# Editing a minibinder against a Chelativorans response regulator

The target was a response regulator from Chelativorans, possibly just one domain of the protein. Its site combined a helical stretch of proline, aliphatic residues and arginines with neighboring loops and the start of another helix.

Target sequence: MNQVLVVADSPILRIVVARTLERIYLKPIPVRPDVAVTTLASRRPSTVIFDAATDDEFLDPLLAELSRLRRGSQEVLPRVLMIEEPDQEDLKPGFAGLVDARIAKPITPDTLQPVIERLIGR

Starting 89-residue minibinder: NSDEDFKNQKAKRTNEVIKLVIDALGDKAKELKYLPFTKEEAKELYDELEETYIDATKYLKVFSGNKELLKKAKEVFKEVKKEYEKIMN

Co-folded model of the target and the binder:
Amino acid sequence: MNQVLVVADSPILRIVVARTLERIYLKPIPVRPDVAVTTLASRRPSTVIFDAATDDEFLDPLLAELSRLRRGSQEVLPRVLMIEEPDQEDLKPGFAGLVDARIAKPITPDTLQPVIERLIGR
Amino acid sequence: NSDEDFKNQKAKRTNEVIKLVIDALGDKAKELKYLPFTKEEAKELYDELEETYIDATKYLKVFSGNKELLKKAKEVFKEVKKEYEKIMN
């Protein structure tokens, strides 16, 4: 229940997010986008954090799988946090209701931690 | 003046992020030293850590110029490489 999938192409962003999760005793599963869907299926995390700058080739299947999982869940899990550029365009129609929380770049552990805590109900 | 303030804030933020990267690389060097890795597992981790190191040095040079942090990043990556090479022998 403590597992959080972290999907980003940037290794530095994966580190920043992972270190933030560790501060609050969560278990980060940092991955590149190309293995995100398979990791989601095998690890079954309760929360997913993804970088909206991820190429649509990898992002679209991830969002589709998250949508499928949340339709089958009474508690609307996994919870979904989107990391976005400051002027981020909206997600494709059909995915807008998928995102429970957003945070704009640049992020640090101090700016990210309260958003994660709010998302997971702490 | 507003340009200089923007540059200073970006350099400060860059330094904060790179310190986290240096700590993460150091932790991975310890994992390579003390945990049982297959050669395949070690290579996968090393490739990711090398990419991380290269990106961190580029980010420092472009946005901060902090030579002390650049030196620390180089030192910690040398330790990563050393432990990786012990596994690959």
């Amino acid at each position: 229940m403590n597992q959080v999938l972290v999907v980003a192409d940037s290794p530095i962003l994966r580190i920043v997010v992972a270190r933030t999760l560790e501060r609050i005793y969560l278990k980060p599963i940092p991955v590149r986008p190309d293995v995100a869907v398979t990791t989601l299926a095998s690890r079954r995390p309760s929360t997913v954090i993804f970088d909206a700058a991820t190429d649509d080739e990898f992002l679209d299947p991830l969002l589709a799988e998250l949508s499928r999982l949340r339709r089958g869940s009474q508690e609307v899990l996994p919870r979904v946090l989107m990391i976005e550029e400051p002027d981020q365009e909206d997600l494709k129609p059909g995915f807008a209701g998928l995102v429970d929380a957003r945070i704009a770049k640049p992020i640090t552990p101090d700016t990210l931690q309260p958003v994660i805590e709010r998302l997971i109900g702490r | 003046n507003s340009d200089e303030d923007f540059k200073n804030q970006k350099a400060k933020r860059t330094n904060e992020v790179i310190k986290l990267v240096i700590d993460a690389l150091g932790d991975k060097a310890k994992e390579l030293k003390y945990l049982p890795f297959t050669k395949e597992e070690a290579k996968e981790l090393y490739d990711e850590l090398e990419e991380t190191y290269i990106d961190a040095t580029k980010y420092l040079k472009v946005f901060s110029g902090n030579k002390e942090l650049l030196k620390k990043a180089k030192e910690v990556f040398k330790e990563v490489k050393k432990e990786y090479e012990k596994i690959m022998n």

All structures and binding changes here came from computation, not measurement. Each variant was built on the best design so far, the incumbent, and compared with it. Edits always refer to the binder, and target residues are labeled as such.

## V21E

V21, on helix 1, rested against target I12 and I15. Relative to the incumbent, here the starting design, V21E was predicted to bind far worse. No reliable bound arrangement emerged. Burying a carboxylate between isoleucines likely cost it water and offered no polar partner in return.

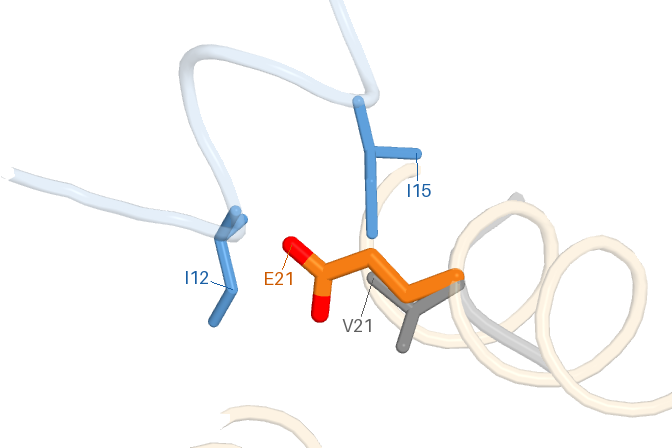
V21E laid onto the earlier design's pose beside target I12 and I15, with the old side chain gray, the new one orange and target residues blue. In every panel, a dashed line is a polar contact in that particular model; the text counts only contacts that most of the models share.

## T52F

T52, on helix 2, grazed target P11 and I15. The computed consequence of T52F was weakened binding. The variant could not be placed with certainty, and the ring may have needed more room than this edge of the hydrophobic patch offered.

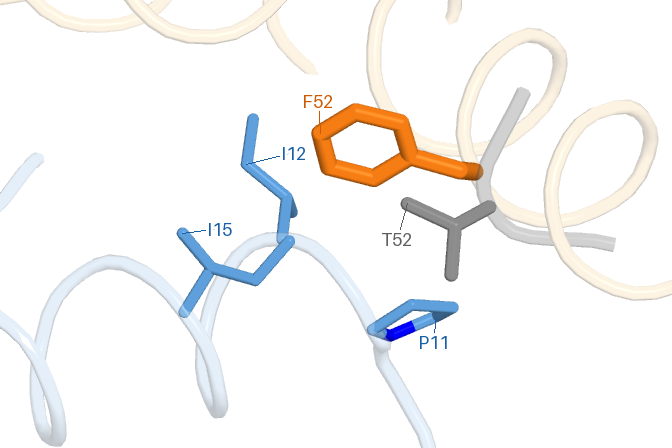
T52F with target P11, I12 and I15.

## R13M

R13, on helix 1, lay against target P106. Scored against the incumbent, R13M was judged a better binder by the model. M13 kept that contact and also reached target T108. Methionine probably supplied the flexible, nonpolar packing of arginine's stem without its charge. The edit was carried forward.

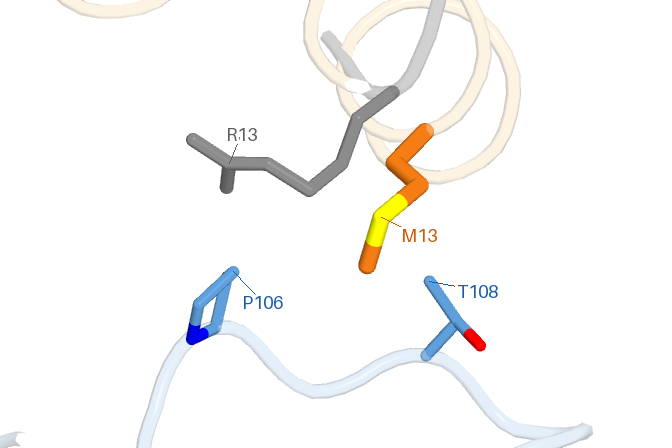
R13M with target P106 and T108.

## A24L

A24, on helix 1, sat against target I15. Upon A24L, the complex was predicted to form far less readily, and its geometry became uncertain. Where a methyl group already reaches the target, leucine may simply push the helix away.

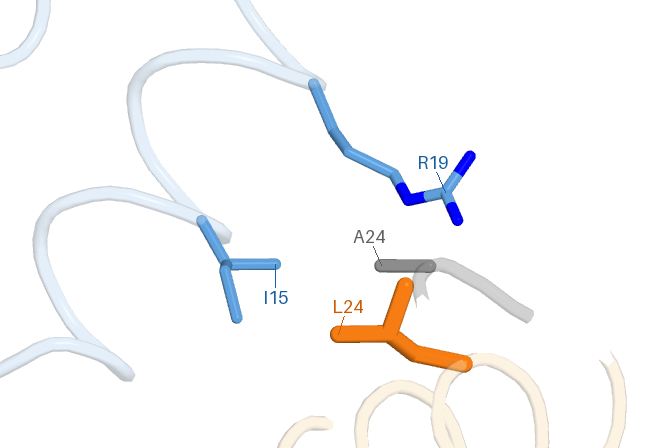
A24L with target I15 and R19.

## K10L

K10, on helix 1, had no consistent target contact. The modeled complex suggested that K10L greatly tightened binding. L10 only brushed target P106, too little to explain so large a gain. Removing a charge beside the proline, or steadying the helix, might have contributed. This variant became the incumbent.

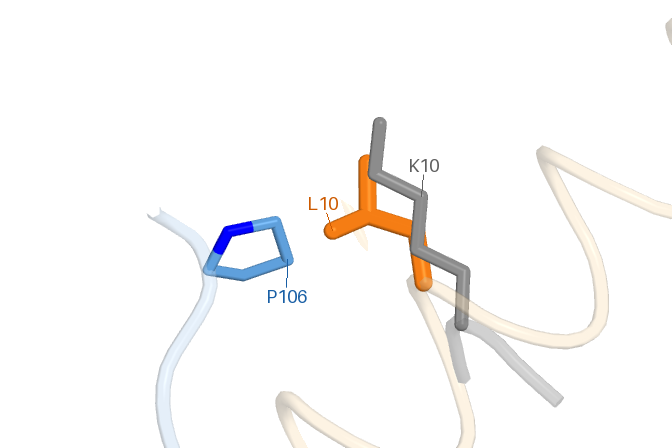
K10L with target P106.

## L20W, D27L, D55N and A56R

On helix 1, L20 leaned on target P109 and D27 formed a salt bridge with target R19. On helix 2, D55 met target I12, which A56 skimmed. Together, the edits were a large predicted loss for binding, with no dependable docking. Added bulk, a missing acid and a new charge near isoleucine were all plausible, inseparable causes.

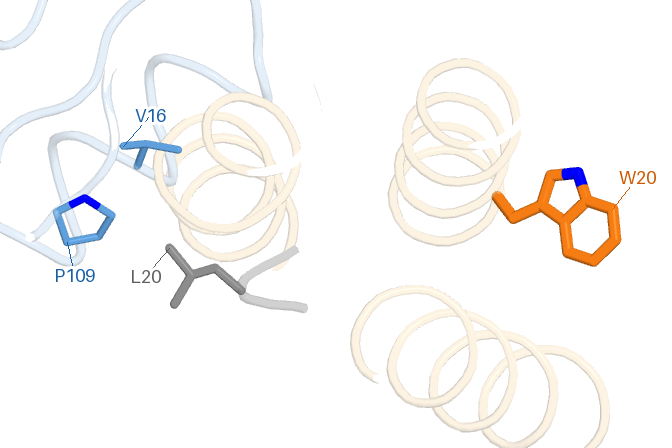
L20W laid onto the earlier design's pose, with target V16 and P109.

## M13S, E51F, T52Y and D55F

M13 covered target P106 and T108. On helix 2, E51 and T52 touched target P11, E51 also paired with target R32, and D55 met target I12. Relative to the incumbent, this variant was expected to bind far worse. The model found no convincing placement. Serine may have given up useful packing while the rings crowded helix 2's contact face.

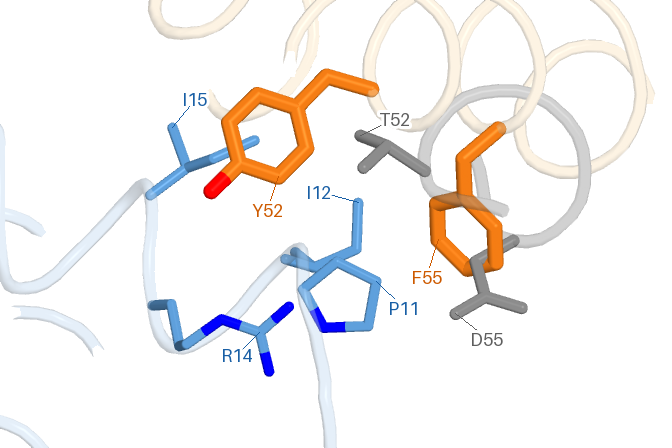
T52Y and D55F with target P11, I12, R14 and I15.

## D23K, A24V, E48Y and E51S

D23 lightly touched target R19, and A24 contacted target I15. E48 and E51, on helix 2, made salt bridges with target R14 and R32 respectively, and E51 also met target P11. The predicted consequence was greatly weakened binding, with the complex left ill-defined. Stripping acids from an arginine-rich site may have hurt, but so may enlarging position 24.

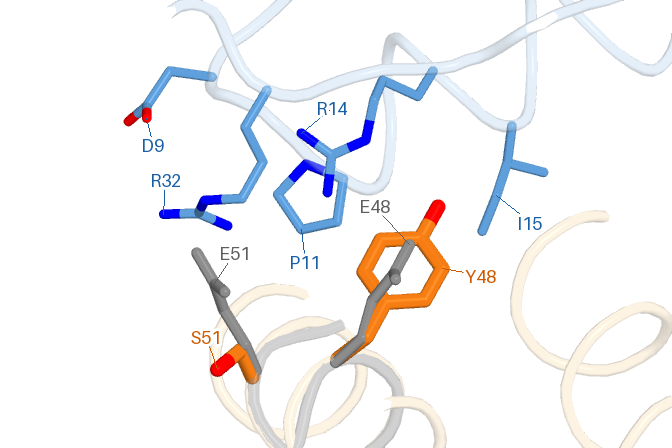
E48Y and E51S laid onto the earlier design's pose, with target D9, P11, R14, I15 and R32.

## Y53F

Y53, on helix 2, made no lasting contact with the target. Scored against the incumbent, Y53F had about equivalent computed binding. F53 also stayed clear, suggesting that the hydroxyl mattered little to the interface. The edit was not kept.

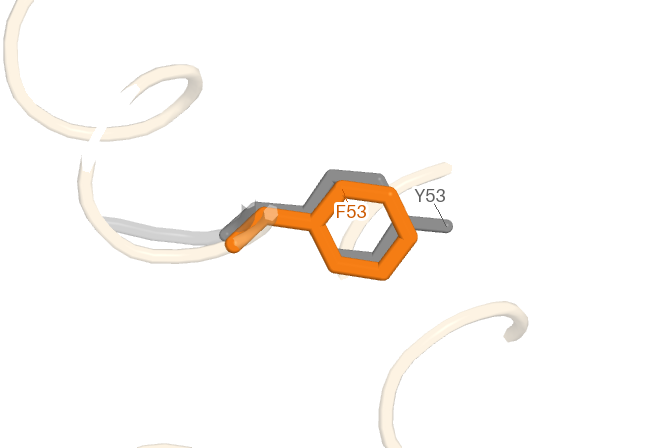
Y53F, with no target residue near enough to draw.

## S2N

S2 lay at the start of helix 1, off the interface. Upon S2N, the modeled complex formed about as readily. N2 found no target partner either, as might be expected of a polar swap at a distant terminus. The incumbent stayed.

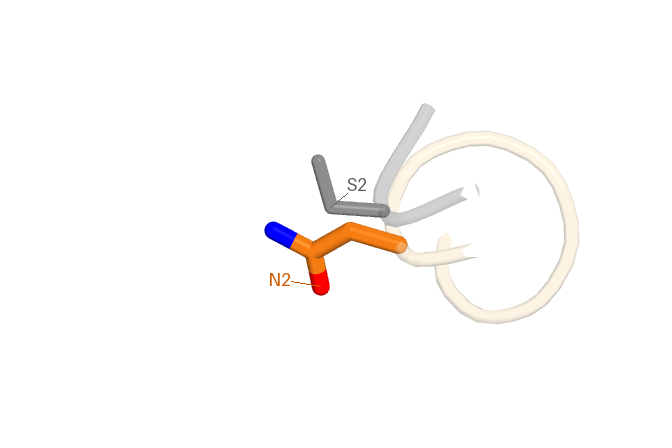
S2N, with no target residue close enough to show.

## L20Q

L20 rested on target P109. The modeling suggested that L20Q greatly loosened binding, and it gave no trustworthy bound structure. Glutamine is near leucine in size, so the likely problem was a polar amide against a nonpolar surface.

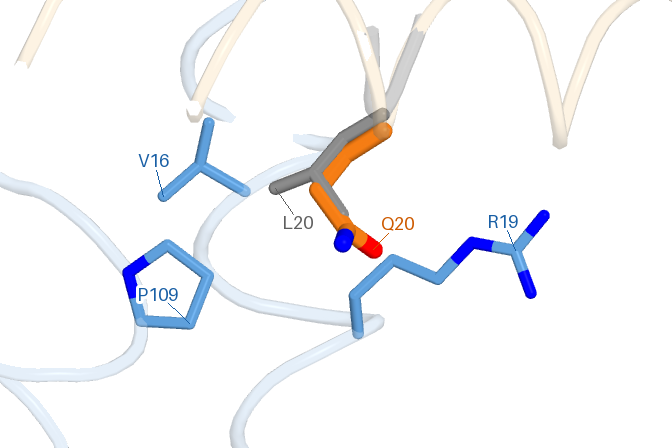
L20Q with target V16, R19 and P109.

## V17I, V21W, A24W and E51W

Along helix 1, V17, V21 and A24 met target V16, I12 and I15 respectively. E51 touched target P11 and paired with target R32. This set was a large loss for predicted binding, leaving the binder's position unresolved. The tryptophans probably overfilled a close-fitting surface, and the milder V17I could not be judged separately.

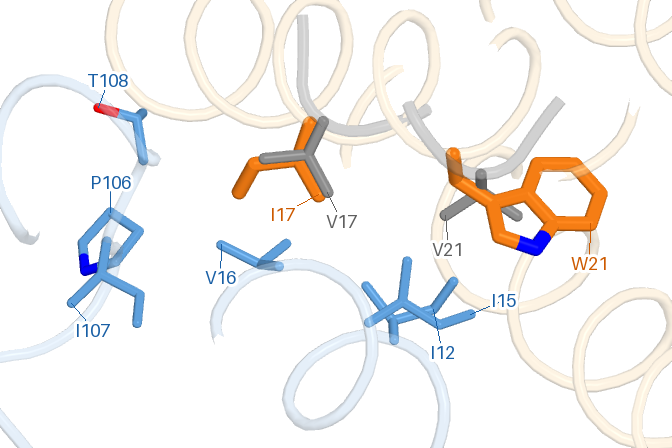
V17I and V21W with target I12, I15, V16 and P106 through T108.

## L10V, M13L, A24L and D27N

L10 brushed target P106, M13 covered target P106 and T108, A24 met target I15, and D27 paired with target R19. Relative to the incumbent, the variant was predicted to bind far worse. No credible complex resulted. A24L had been similarly damaging alone, so this said little about the other edits.

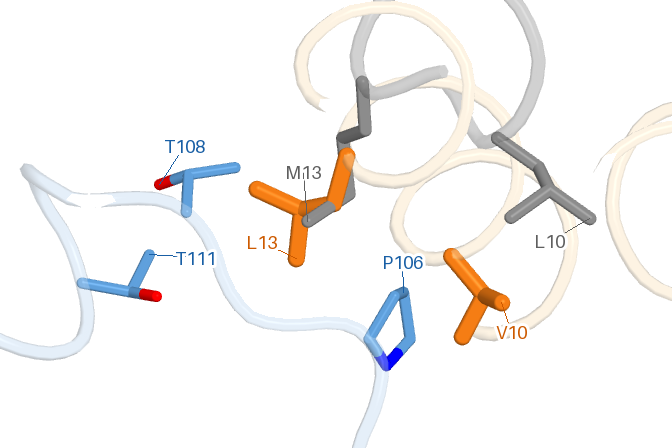
M13L and L10V with target P106, T108 and T111.

## S2N, E51K, Y59M and A73L

S2 and helix 3's A73 had no regular target contacts. E51 touched target P11 and paired with target R32, while Y59, on helix 2, lay against target I12. The modeled consequence was strengthened binding, and all four edits were carried forward.

K51 kept the contact with target P11 but lost the salt bridge, M59 only grazed target I12, and N2 and L73 stayed off the interface. Elsewhere, L20 gained packing against target V16, while D55 eased away from target I12. A subtle reseating of the binder may have helped, but no edit could be credited individually, and S2N alone had been about neutral. The salt bridge to target R32 was apparently dispensable in this combination.

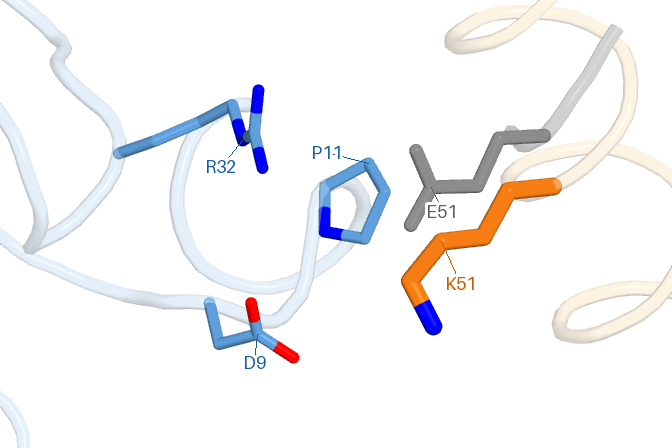
E51K with target D9, P11 and R32.

## A24M

A24 still sat against target I15. Scored against the new incumbent, A24M was judged far worse for predicted binding. M24 retained that contact and M59 moved closer to target I12, so the contacts did not explain the drop. Even a flexible side chain may have been too large here.

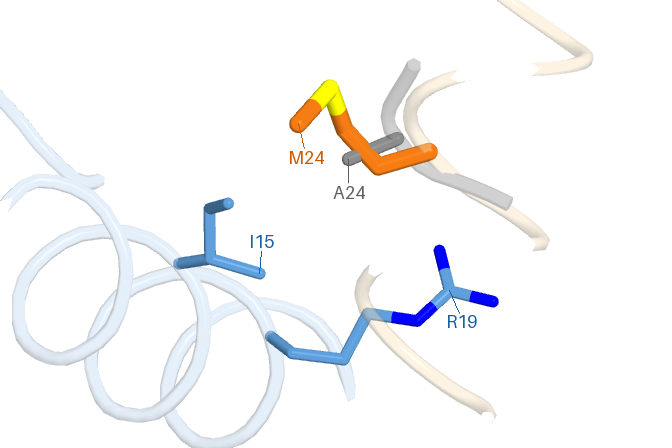
A24M with target I15 and R19.

## D55P

D55 now only skimmed target P11 and I12. Upon D55P, the complex was expected to form less readily. P55 still grazed target I12 and M59 settled against it, but K51 lost its packing on target P11. Proline lacks the backbone NH needed for helical hydrogen bonding, so it may have distorted helix 2.

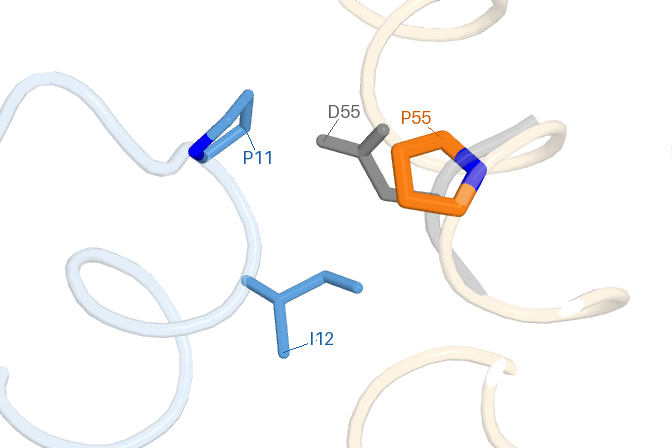
D55P with target P11 and I12.

## L20M

In this incumbent, L20 nestled among target V16, R19 and P109. The modeled complex suggested that L20M loosened binding. M20 touched the same residues, leaving no obvious explanation in the contacts. Leucine's branched shape may have fitted better, while methionine's nonpolar character could explain why it did less harm than glutamine had.

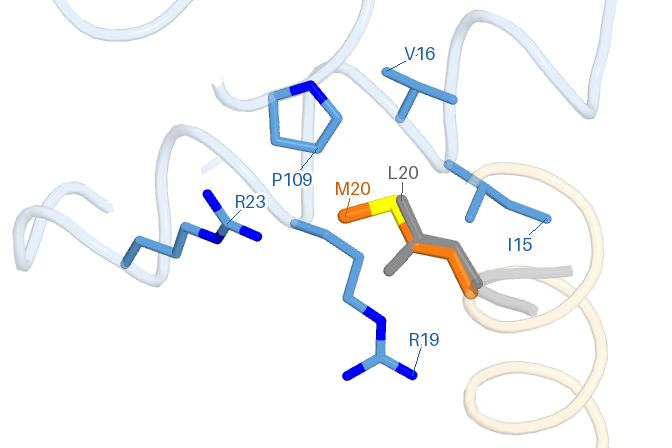
L20M with target I15, V16, R19, R23 and P109.

## A24I

A24 contacted target I15, about a turn from D27's salt bridge with target R19. A24I was a predicted loss for binding, though a milder one than A24L or A24M. I24 still met target I15, but L20 shifted from target P109 toward target I15, and D27 lost its salt bridge. L10 drew closer to target P106, and E48 gained a salt bridge with target R32. The extra bulk seemed to displace the binder into a poorer fit.

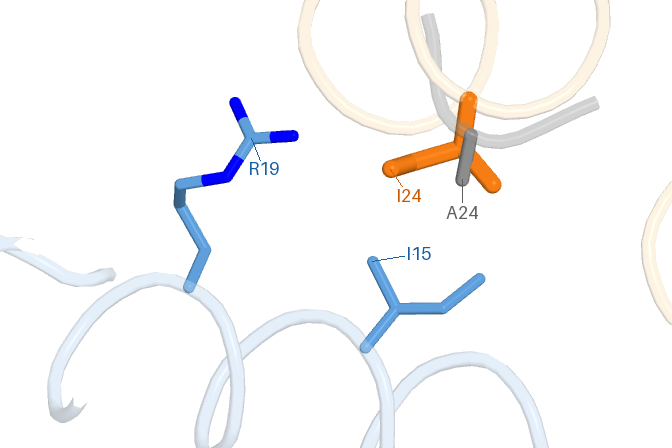
A24I with target I15 and R19.

## The final design

The best design overall carried S2N, K10L, R13M, E51K, Y59M and A73L. It was predicted to bind far better than the start, with a confidently modeled interface.

Final sequence: NNDEDFKNQLAKMTNEVIKLVIDALGDKAKELKYLPFTKEEAKELYDELEKTYIDATKMLKVFSGNKELLKKLKEVFKEVKKEYEKIMN

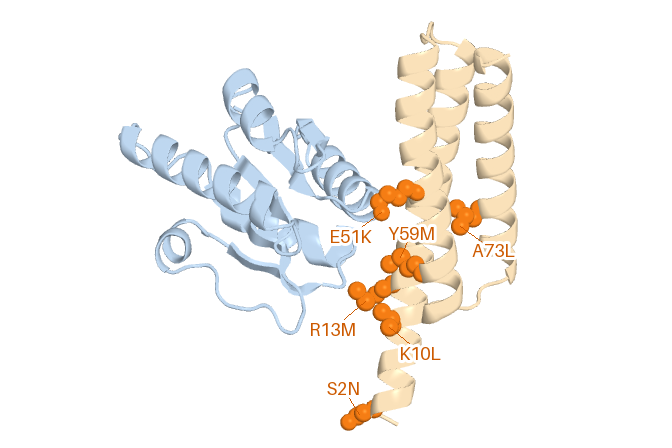
The whole final complex, with the target pale blue, the binder pale orange and side chains that differ from the start as orange spheres.

## What this target wants from a binder

The predictions favored a close-fitting, nonpolar face on helix 1: V17 against target V16, L20 among target V16, R19 and P109, V21 against target I12, and A24 against target I15. Leucine was preferred at position 20, and alanine beat every larger residue tried at 24. Near target P106, leucine at 10 and methionine at 13 each improved predicted binding over the original basic residues.

Around that core, D27 and E48 paired with target R19 and R14, although neither was edited alone. Position 51 could contact target P11 without being acidic. Binder E16 remained near the like-charged target D110, a possible repulsion that went untested.

The predictions argued against charge at 21, a polar side chain at 20, extra bulk at 24 or 52, and proline at 55. Being more hydrophobic was not enough for a side chain, which apparently also had to fit the space available.